The target was an HTH asnC-type domain-containing protein.

Target sequence: MLDDISAKVLDEYLRDSRQSIREVARKVGVSSGTVASRLKEMEEEGIIRRYSAILDYEKLGFELTAITEITVSDGKMLEVGEAIAKLSQATGVYNITGDSDLMIVGKFRTRKELSDFTKKTLTFPHVLRTKTHLVLNTLKEDFGVIP

Starting minibinder sequence: MMNVQEEFIVEVEATKSEKERKKDIRKKRKAVRKLKKEVKKDKSLSKSDREFNLKAIDLFLSFVNVLLNN

Predicted complex (target, then binder):
């Protein structure tokens, strides 16, 4: 569990990690050395896995988002899920409860790319069925949860 | 109109032949085309609800046509 200072530092970095350490320190109410130390600790512990950009995929030409459910036989859902996770179009791959075994969020440039993805997943051993939901609107897509 | 959204799921079974998969997809396309006609004629829908349903239907049909031809 994060202490209060580390949680506040992380919250600032979730909002904007391009802020200077001094700016974060001012907002959190601690020294710059404390902020730097806590960030280093969180990176070394793997709490902060990496820094990257969050993209507007629609502006980059990925006009289609689909949620694909997959039913897998013989208890092989983790193996199938790991294979699907290697596909660049898959931005999220989840092993879920219920009637389906996997749920995949994918981003696609064209309807043909989505069709090719669907056909490719059907070729994986142990895949029994796919169910494709077309996303009409993406209302929120954010993985940062610290309020 | 909740049943309309249930029609927008494309289900493909890996154990069926390509011919059988396309038959299933064509059956769904036919049902959704019929639904499109019903949505256009339904006087009980608000303008915004009609436009929303038609947009969803057109996106679905566009993808299904690519599946059938790809």
């Amino acid at each position: 569990m994060l202490d209060d200072i580390s949680a506040k530092v992380l919250d600032e970095y979730l909002r904007d990690s391009r802020q200077s350490i001094r700016e974060v320190a001012r907002k959190v109410g601690v020294s710059s050395g404390t902020v730097a130390s806590r960030l280093k600790e969180m990176e070394e512990e793997g709490i902060i896995r990496r820094y990257s950009a969050i993209l507007d995929y629609e502006k980059l030409g990925f006009e289609l988002t689909a949620i694909t459910e997959i039913t897998v036989s013989d208890g092989k859902m983790l193996e199938v899920g790991e294979a699907i996770a290697k596909l660049s179009q898959a931005t999220g791959v989840y092993n879920i409860t219920g009637d389906s075994d996997l749920m995949i969020v994918g981003k696609f440039r064209t309807r043909k790319e989505l069709s090719d993805f669907t056909k490719k997943t059907l070729t994986f051993p142990h895949v029994l069925r796919t169910k494709t939901h077309l996303v009409l609107n993406t209302l929120k897509e954010d993985f940062g949860v610290i309020p | 109109m909740m049943n309309v959204q249930e029609e927008f799921i494309v289900e493909v079974e890996a154990t069926k032949s390509e011919k059988e998969r396309k038959k299933d997809i064509r059956k769904k396309r036919k049902a959704v085309r019929k639904l499109k006609k019903e949505v256009k004629k339904d006087k009980s829908l608000s303008k915004s609800d009609r436009e929303f349903n038609l947009k969803a239907i057109d996106l679905f049909l566009s993808f299904v046509n690519v599946l059938l031809n790809n």

All structures and effects on binding described here were computational predictions, not laboratory measurements.

After Ile9Leu/Arg21Leu/Phe60Tyr, the binder was predicted to bind far more loosely than the starting design. Binder Ile9 had rested against target Lys131 and His133, while Arg21 and Phe60 had only grazed target Leu122 and Leu134, respectively. The candidate could not be placed reliably on the target, and no single replacement could be blamed. The starting design remained the template, meaning the best design so far, from which each candidate was made and against which it was judged.

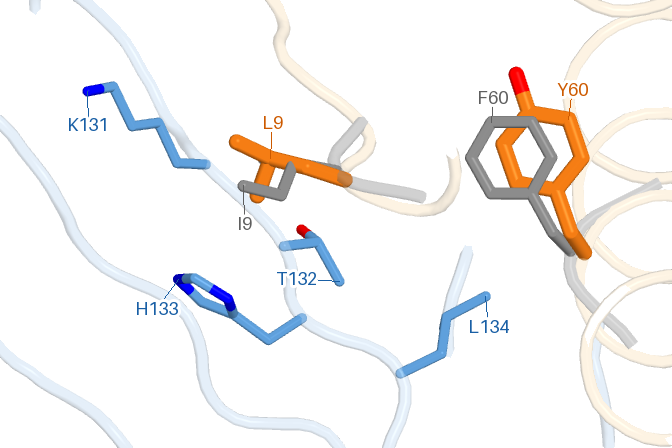
Ile9Leu and Phe60Tyr near target Lys131, His133 and Leu134, with old side chains gray, new ones orange and target residues blue. Dashes in these pictures mark polar contacts in a single prediction; some don't hold up in repeat predictions, and the text doesn't count them.

For Glu13Leu/Leu59Phe/Phe60Leu, predicted affinity stayed about level, so the template was kept. Binder Leu13 lay against target Arg129, as the glutamate had. In the binder's second helix, Phe59 reached beyond target Leu134 to Leu64, Arg111 and Leu136, and Leu60 settled against target Leu134. This broader contact brought no evident net benefit.

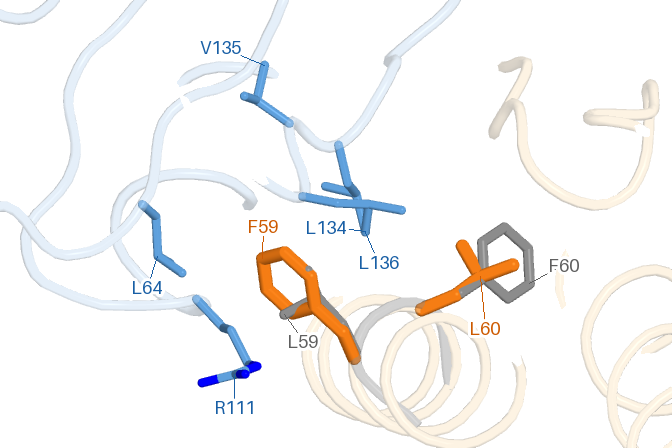
Leu59Phe and Phe60Leu with target Leu64, Arg111, Leu134 and Leu136.

Glu11Asp/Arg21Pro/Leu59Phe produced much weaker predicted binding, with no dependable complex. Binder Glu11 had formed a salt bridge with target Arg129, which a shorter aspartate might not reach. Since Phe59 had been tolerated in the previous candidate, suspicion fell on that shortening or on the proline, which could have disrupted the binder's first helix.

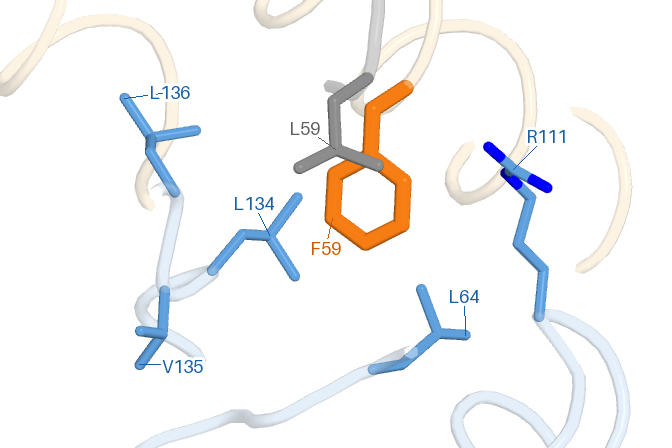
Leu59Phe with target Leu64, Arg111, Leu134 and Leu136.

After Glu11Asn, the binder was expected to bind much as before. The glutamate, on the binder's strand, had lain along target Arg129 and Lys131, whereas asparagine gave up the salt bridge and only brushed target Thr130 and Lys131. The charge pair therefore seemed dispensable, although a new contact between binder Phe63 and target Thr132 may have compensated.

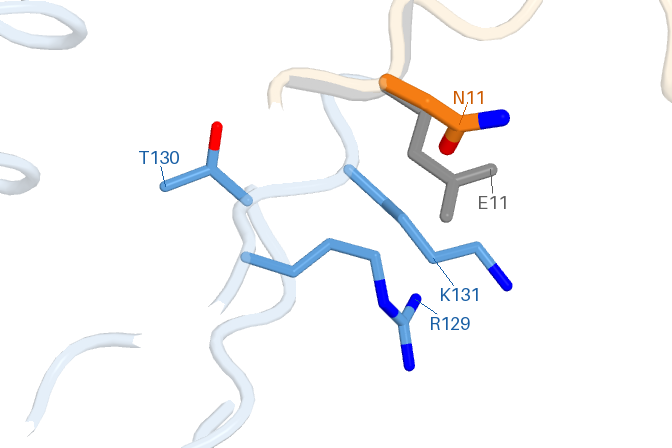
Glu11Asn beside target Arg129, Thr130 and Lys131.

For Ile9Leu/Thr15Leu/Phe63Leu, computed affinity fell steeply, and no trustworthy arrangement emerged. Binder Phe63 had extended from the second helix onto target Leu114, Ser115 and Leu134, and leucine may have filled that largely hydrophobic space poorly. However, loop residue Thr15 had changed too, and Ile9Leu had already appeared in a poor candidate, so the cause remained open.

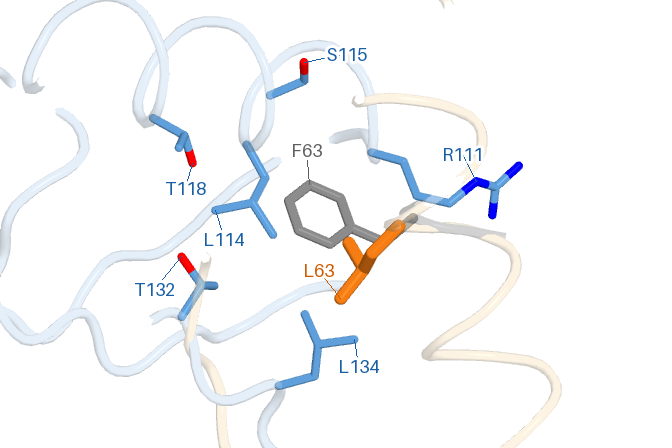
Phe63Leu overlaid on the template's pose, among target Leu114, Ser115, Thr132 and Leu134.

Val12Ala left modelled binding essentially unaltered. At this binder strand position, alanine kept both the contact with target Leu122 and the backbone hydrogen bond to target Thr130, while binder Arg21 also came to rest on Leu122. Strands pair through their main chains, which may explain why a smaller side chain sufficed.

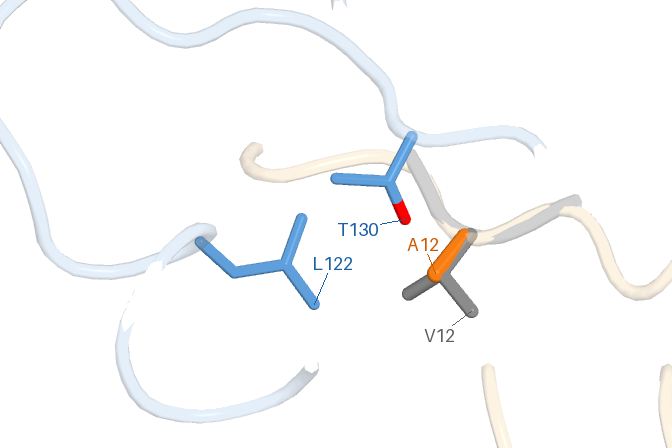
Val12Ala with target Leu122 and Thr130.

After Phe8Asn/Ala14Tyr/Leu59Met, the binder was predicted to hold far more loosely, and its position became uncertain. Binder Ala14, in the loop after the strand, had sat against target Leu128 and shared a backbone hydrogen bond with it. A bulky tyrosine could have disturbed that close approach, but its effect could not be separated from those of the other replacements.

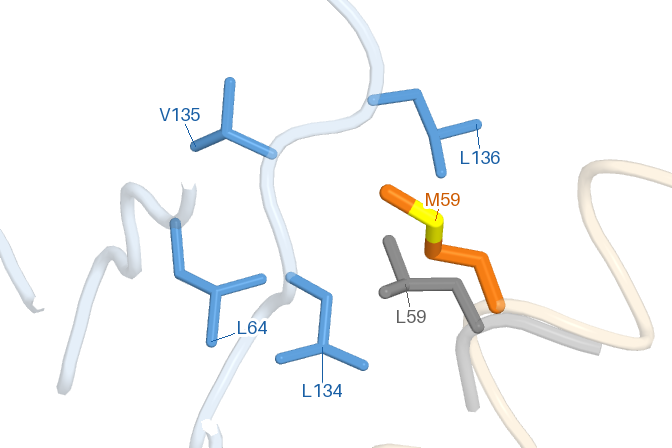
Leu59Met overlaid on the template's pose, near target Leu64, Leu134 and Leu136.

For Phe52Ser, predicted affinity stayed close to the template's. The ring, on the binder's second helix, had leaned on target Leu136, and serine made no lasting contact. That packing apparently mattered little, perhaps because binder Ala56 also met the same leucine.

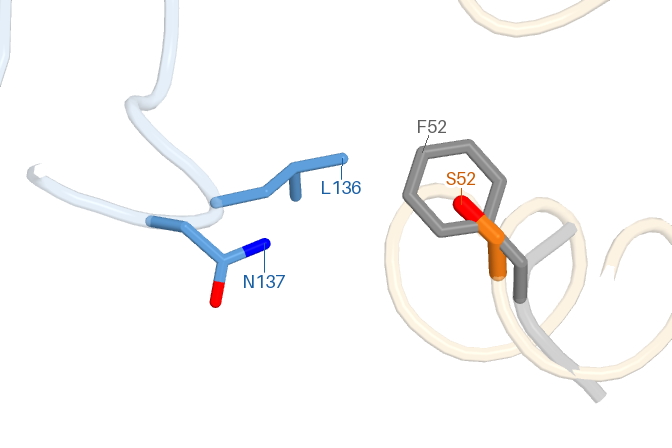
Phe52Ser near target Leu136 and Asn137.

Val10Leu produced tighter predicted binding, and this candidate became the template. The binder's strand kept its backbone hydrogen bond from position 10 to target Thr132. The gains lay elsewhere, with binder Ala14 reaching target Val127 and binder Leu67 reaching target Lys119. The longer aliphatic side chain may thus have adjusted how strand and helix sat on the target.

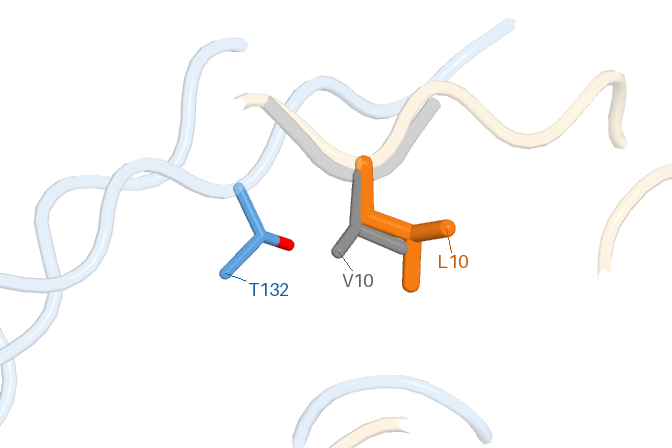
Val10Leu beside target Thr132.

After Thr15Val, the binder was expected to bind more loosely than the new template. This binder loop residue only skimmed target Leu128, whether it carried a hydroxyl or a methyl in its place, and binder Asn70 even gained packing against target Ser115. The contacts did not explain the loss.

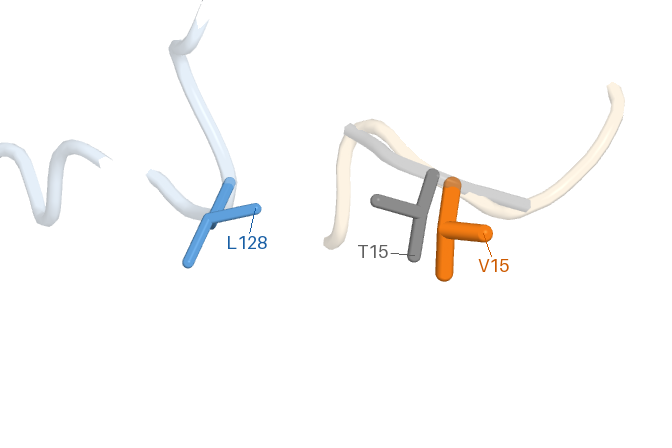
Thr15Val beside target Leu128.

For Ala14Lys, modelled affinity dropped sharply, leaving no credible complex. The binder's alanine had nestled against target Leu122, Val127 and Leu128 while its backbone bonded to Leu128. A long, charged side chain was probably ill suited to this close hydrophobic setting.

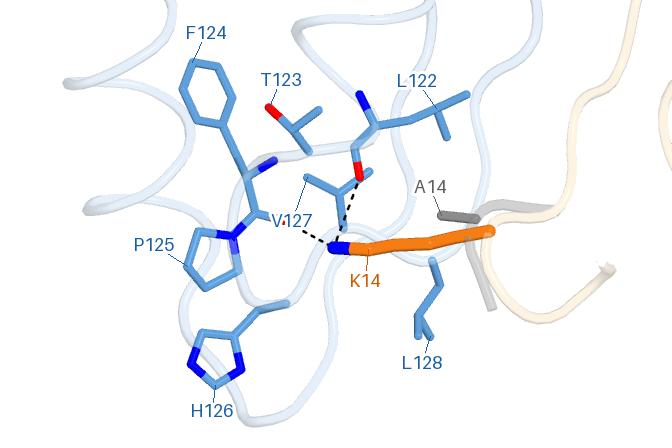
Ala14Lys with the target segment from Leu122 to Leu128.

Leu10Phe produced far weaker binding in the prediction. Binder Leu10 had paired through its backbone with target Thr132, but the candidate had no well-defined placement. Since leucine had improved on valine, the result suggested a limit of size or shape that the rigid aromatic ring exceeded.

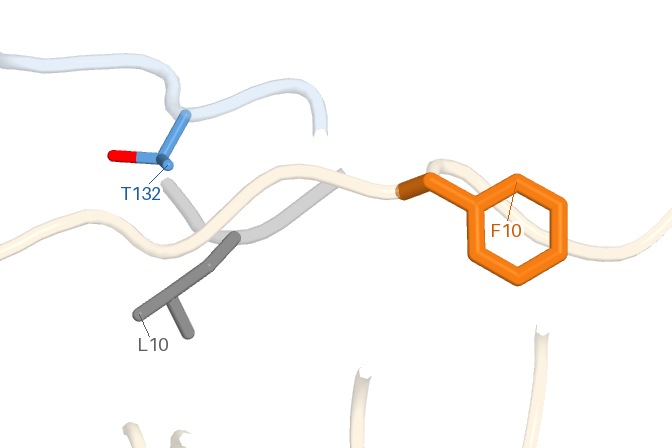
Leu10Phe overlaid on the template's pose, beside target Thr132.

After Leu59Tyr, the binder was predicted to bind about as well as before. Its leucine had touched target Leu134, and tyrosine added target Leu64 and Leu136. As with phenylalanine earlier, a ring at this helix position covered more of the target without a clear advantage, and leucine was retained.

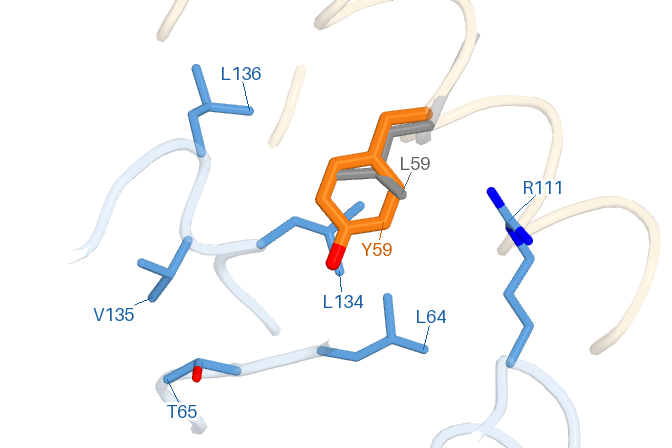
Leu59Tyr with target Leu64, Arg111, Leu134 and Leu136.

For Glu13Asp/Ala14Leu/Phe52His, computed affinity fell. Binder Leu14 preserved the alanine's contacts, but Asp13 drew back from target Arg129 and His52 from target Leu136. Binder Lys55 gained hydrogen bonds to target Asn137 and the Leu136 backbone, while binder Asn70 lost its packing against target Lys112. The decline could not be assigned to any one replacement.

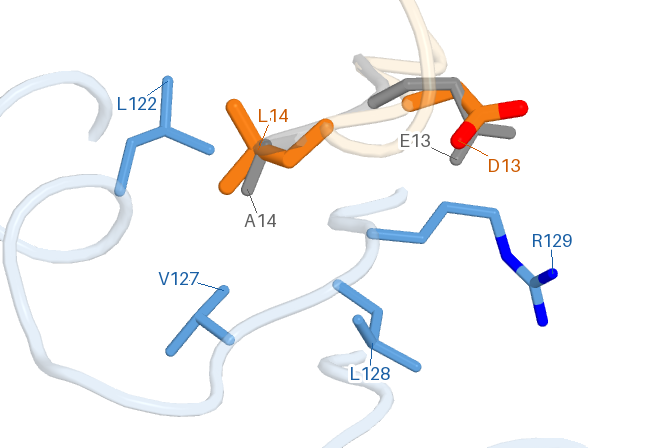
Ala14Leu and Glu13Asp with target Leu122, Val127, Leu128 and Arg129.

Leu10Asp produced much weaker modelled binding, with no reliable fit to the target. Aspartate generally favors strands poorly, and here it put a charge in place of a hydrophobic side chain where the binder paired with target Thr132. Either property could have undermined that pairing.

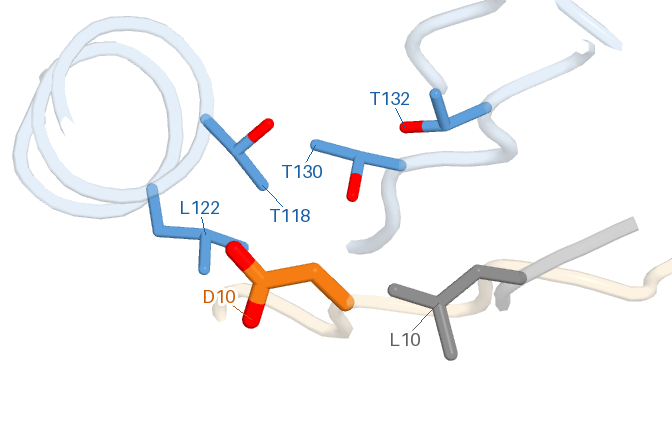
Leu10Asp overlaid on the template's pose, with target Thr118, Leu122, Thr130 and Thr132.

After Glu13Gln, the binder was expected to bind about as tightly as the template, which was kept. Glutamine lay against target Arg129 just as glutamate had, suggesting that this binder strand position did not need a negative charge despite its positive neighbor.

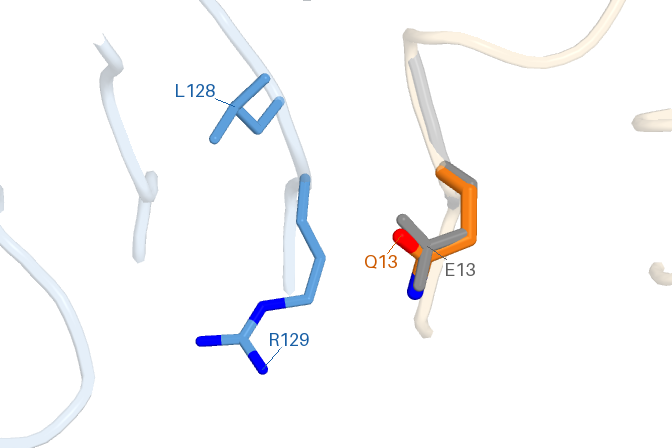
Glu13Gln beside target Leu128 and Arg129.

For Ile9Val/Leu10Glu/Glu13Asn, predicted affinity fell a long way, and the complex could not be modelled with confidence. The original binder residues had met target His133, Thr132 and Arg129, respectively. Another acid at position 10 was the likeliest cause given the aspartate result, although glutamate was not tried alone.

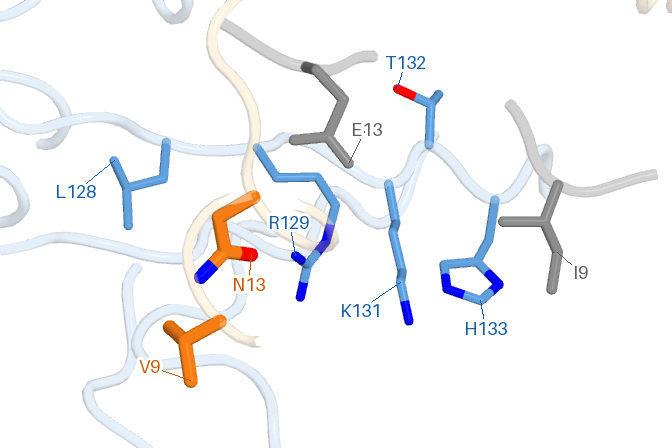
Glu13Asn and Ile9Val overlaid on the template's pose, with target Arg129, Lys131 and His133.

Phe8Leu produced tighter computed binding and joined Val10Leu in the template. In the binder loop before the strand, both the old and the new residue made only glancing contact with target Thr132. Elsewhere, binder Gln5 now met target Leu136 and binder Leu67 met target Thr118, so the benefit was probably indirect, perhaps through a repositioned loop.

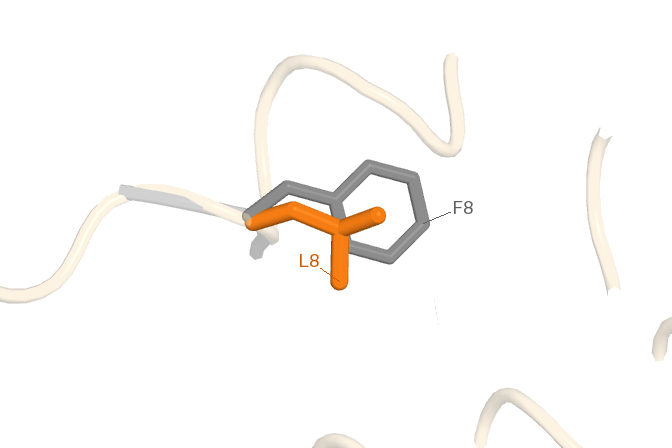
Phe8Leu, with no target residue near enough to be drawn.

After Glu13Asp/Ile25Val/Leu67Phe, the binder was predicted to bind more tightly, and these replacements were carried forward. Near the end of the binder's second helix, Phe67 kept the leucine's contacts with target Ser115, Thr118 and Lys119 and added a backbone hydrogen bond to Lys119. Binder Asp13 let go of target Arg129, and position 25, in the first helix, had no persistent target contact before or after. Binder Ile9 regained target Lys131, while binder Asn70 lost its hydrogen bond to target Ser115. The ring lying along the target helix was a plausible contributor, but no candidate isolated it.

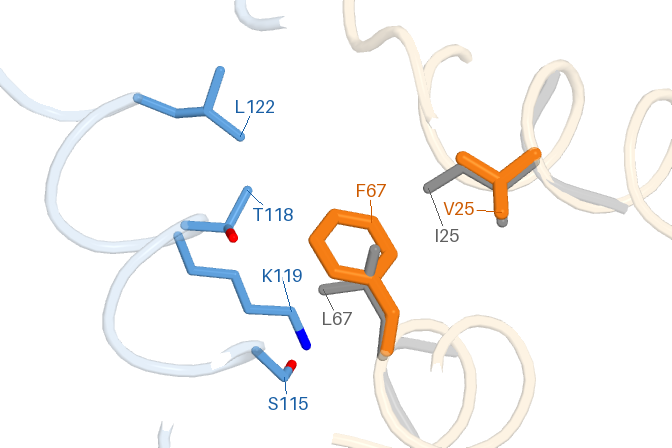
Leu67Phe and Ile25Val, with target Ser115, Thr118, Lys119 and Leu122.

This last candidate, carrying Phe8Leu/Val10Leu/Glu13Asp/Ile25Val/Leu67Phe, was the best overall, with a confidently modelled interface and far better predicted binding than the starting design.

Final sequence: MMNVQEELILEVDATKSEKERKKDVRKKRKAVRKLKKEVKKDKSLSKSDREFNLKAIDLFLSFVNVFLNN

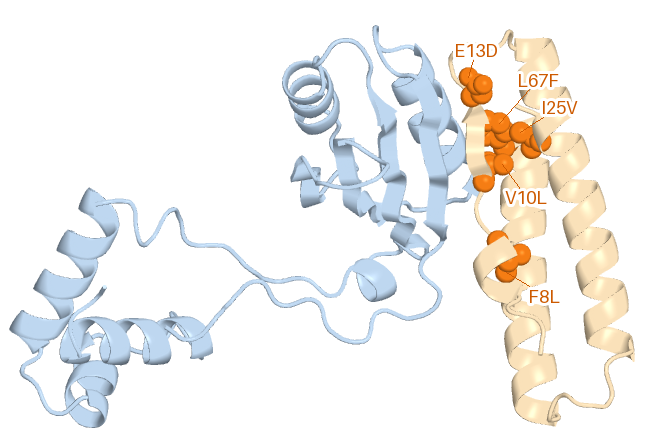
The whole final complex, with the target pale blue, the binder pale orange and side chains that differ from the start as orange spheres.

Taken together, the predictions favored a binder that paired a strand with the target's strand and laid a helix over the neighboring surface. Binder positions 10, 12 and 14 made the backbone hydrogen bonds to target Thr132, Thr130 and Leu128. Leucine did best at position 10, valine or alanine served at 12, and a small alanine was the safest choice at 14. Leucine was also preferred to phenylalanine at loop position 8.

On the binder's helix, the favored design placed hydrophobic Leu59, Phe60 and Phe63 against target Leu134, with Phe63 also reaching target Leu114. Binder Ser62 and Val66 met target Arg111, and binder Phe67 covered target Ser115, Thr118 and Lys119, although the evidence for rings at 63 and 67 came only from combined replacements. Binder positions 11 and 13 did not need their charges, position 52 did not need its ring, and extra bulk at 59 brought no clear gain. The predictions argued against an aromatic or acidic side chain at binder position 10, lysine at 14 and valine at 15, and less certainly against other large residues at 14 or a proline in the first helix.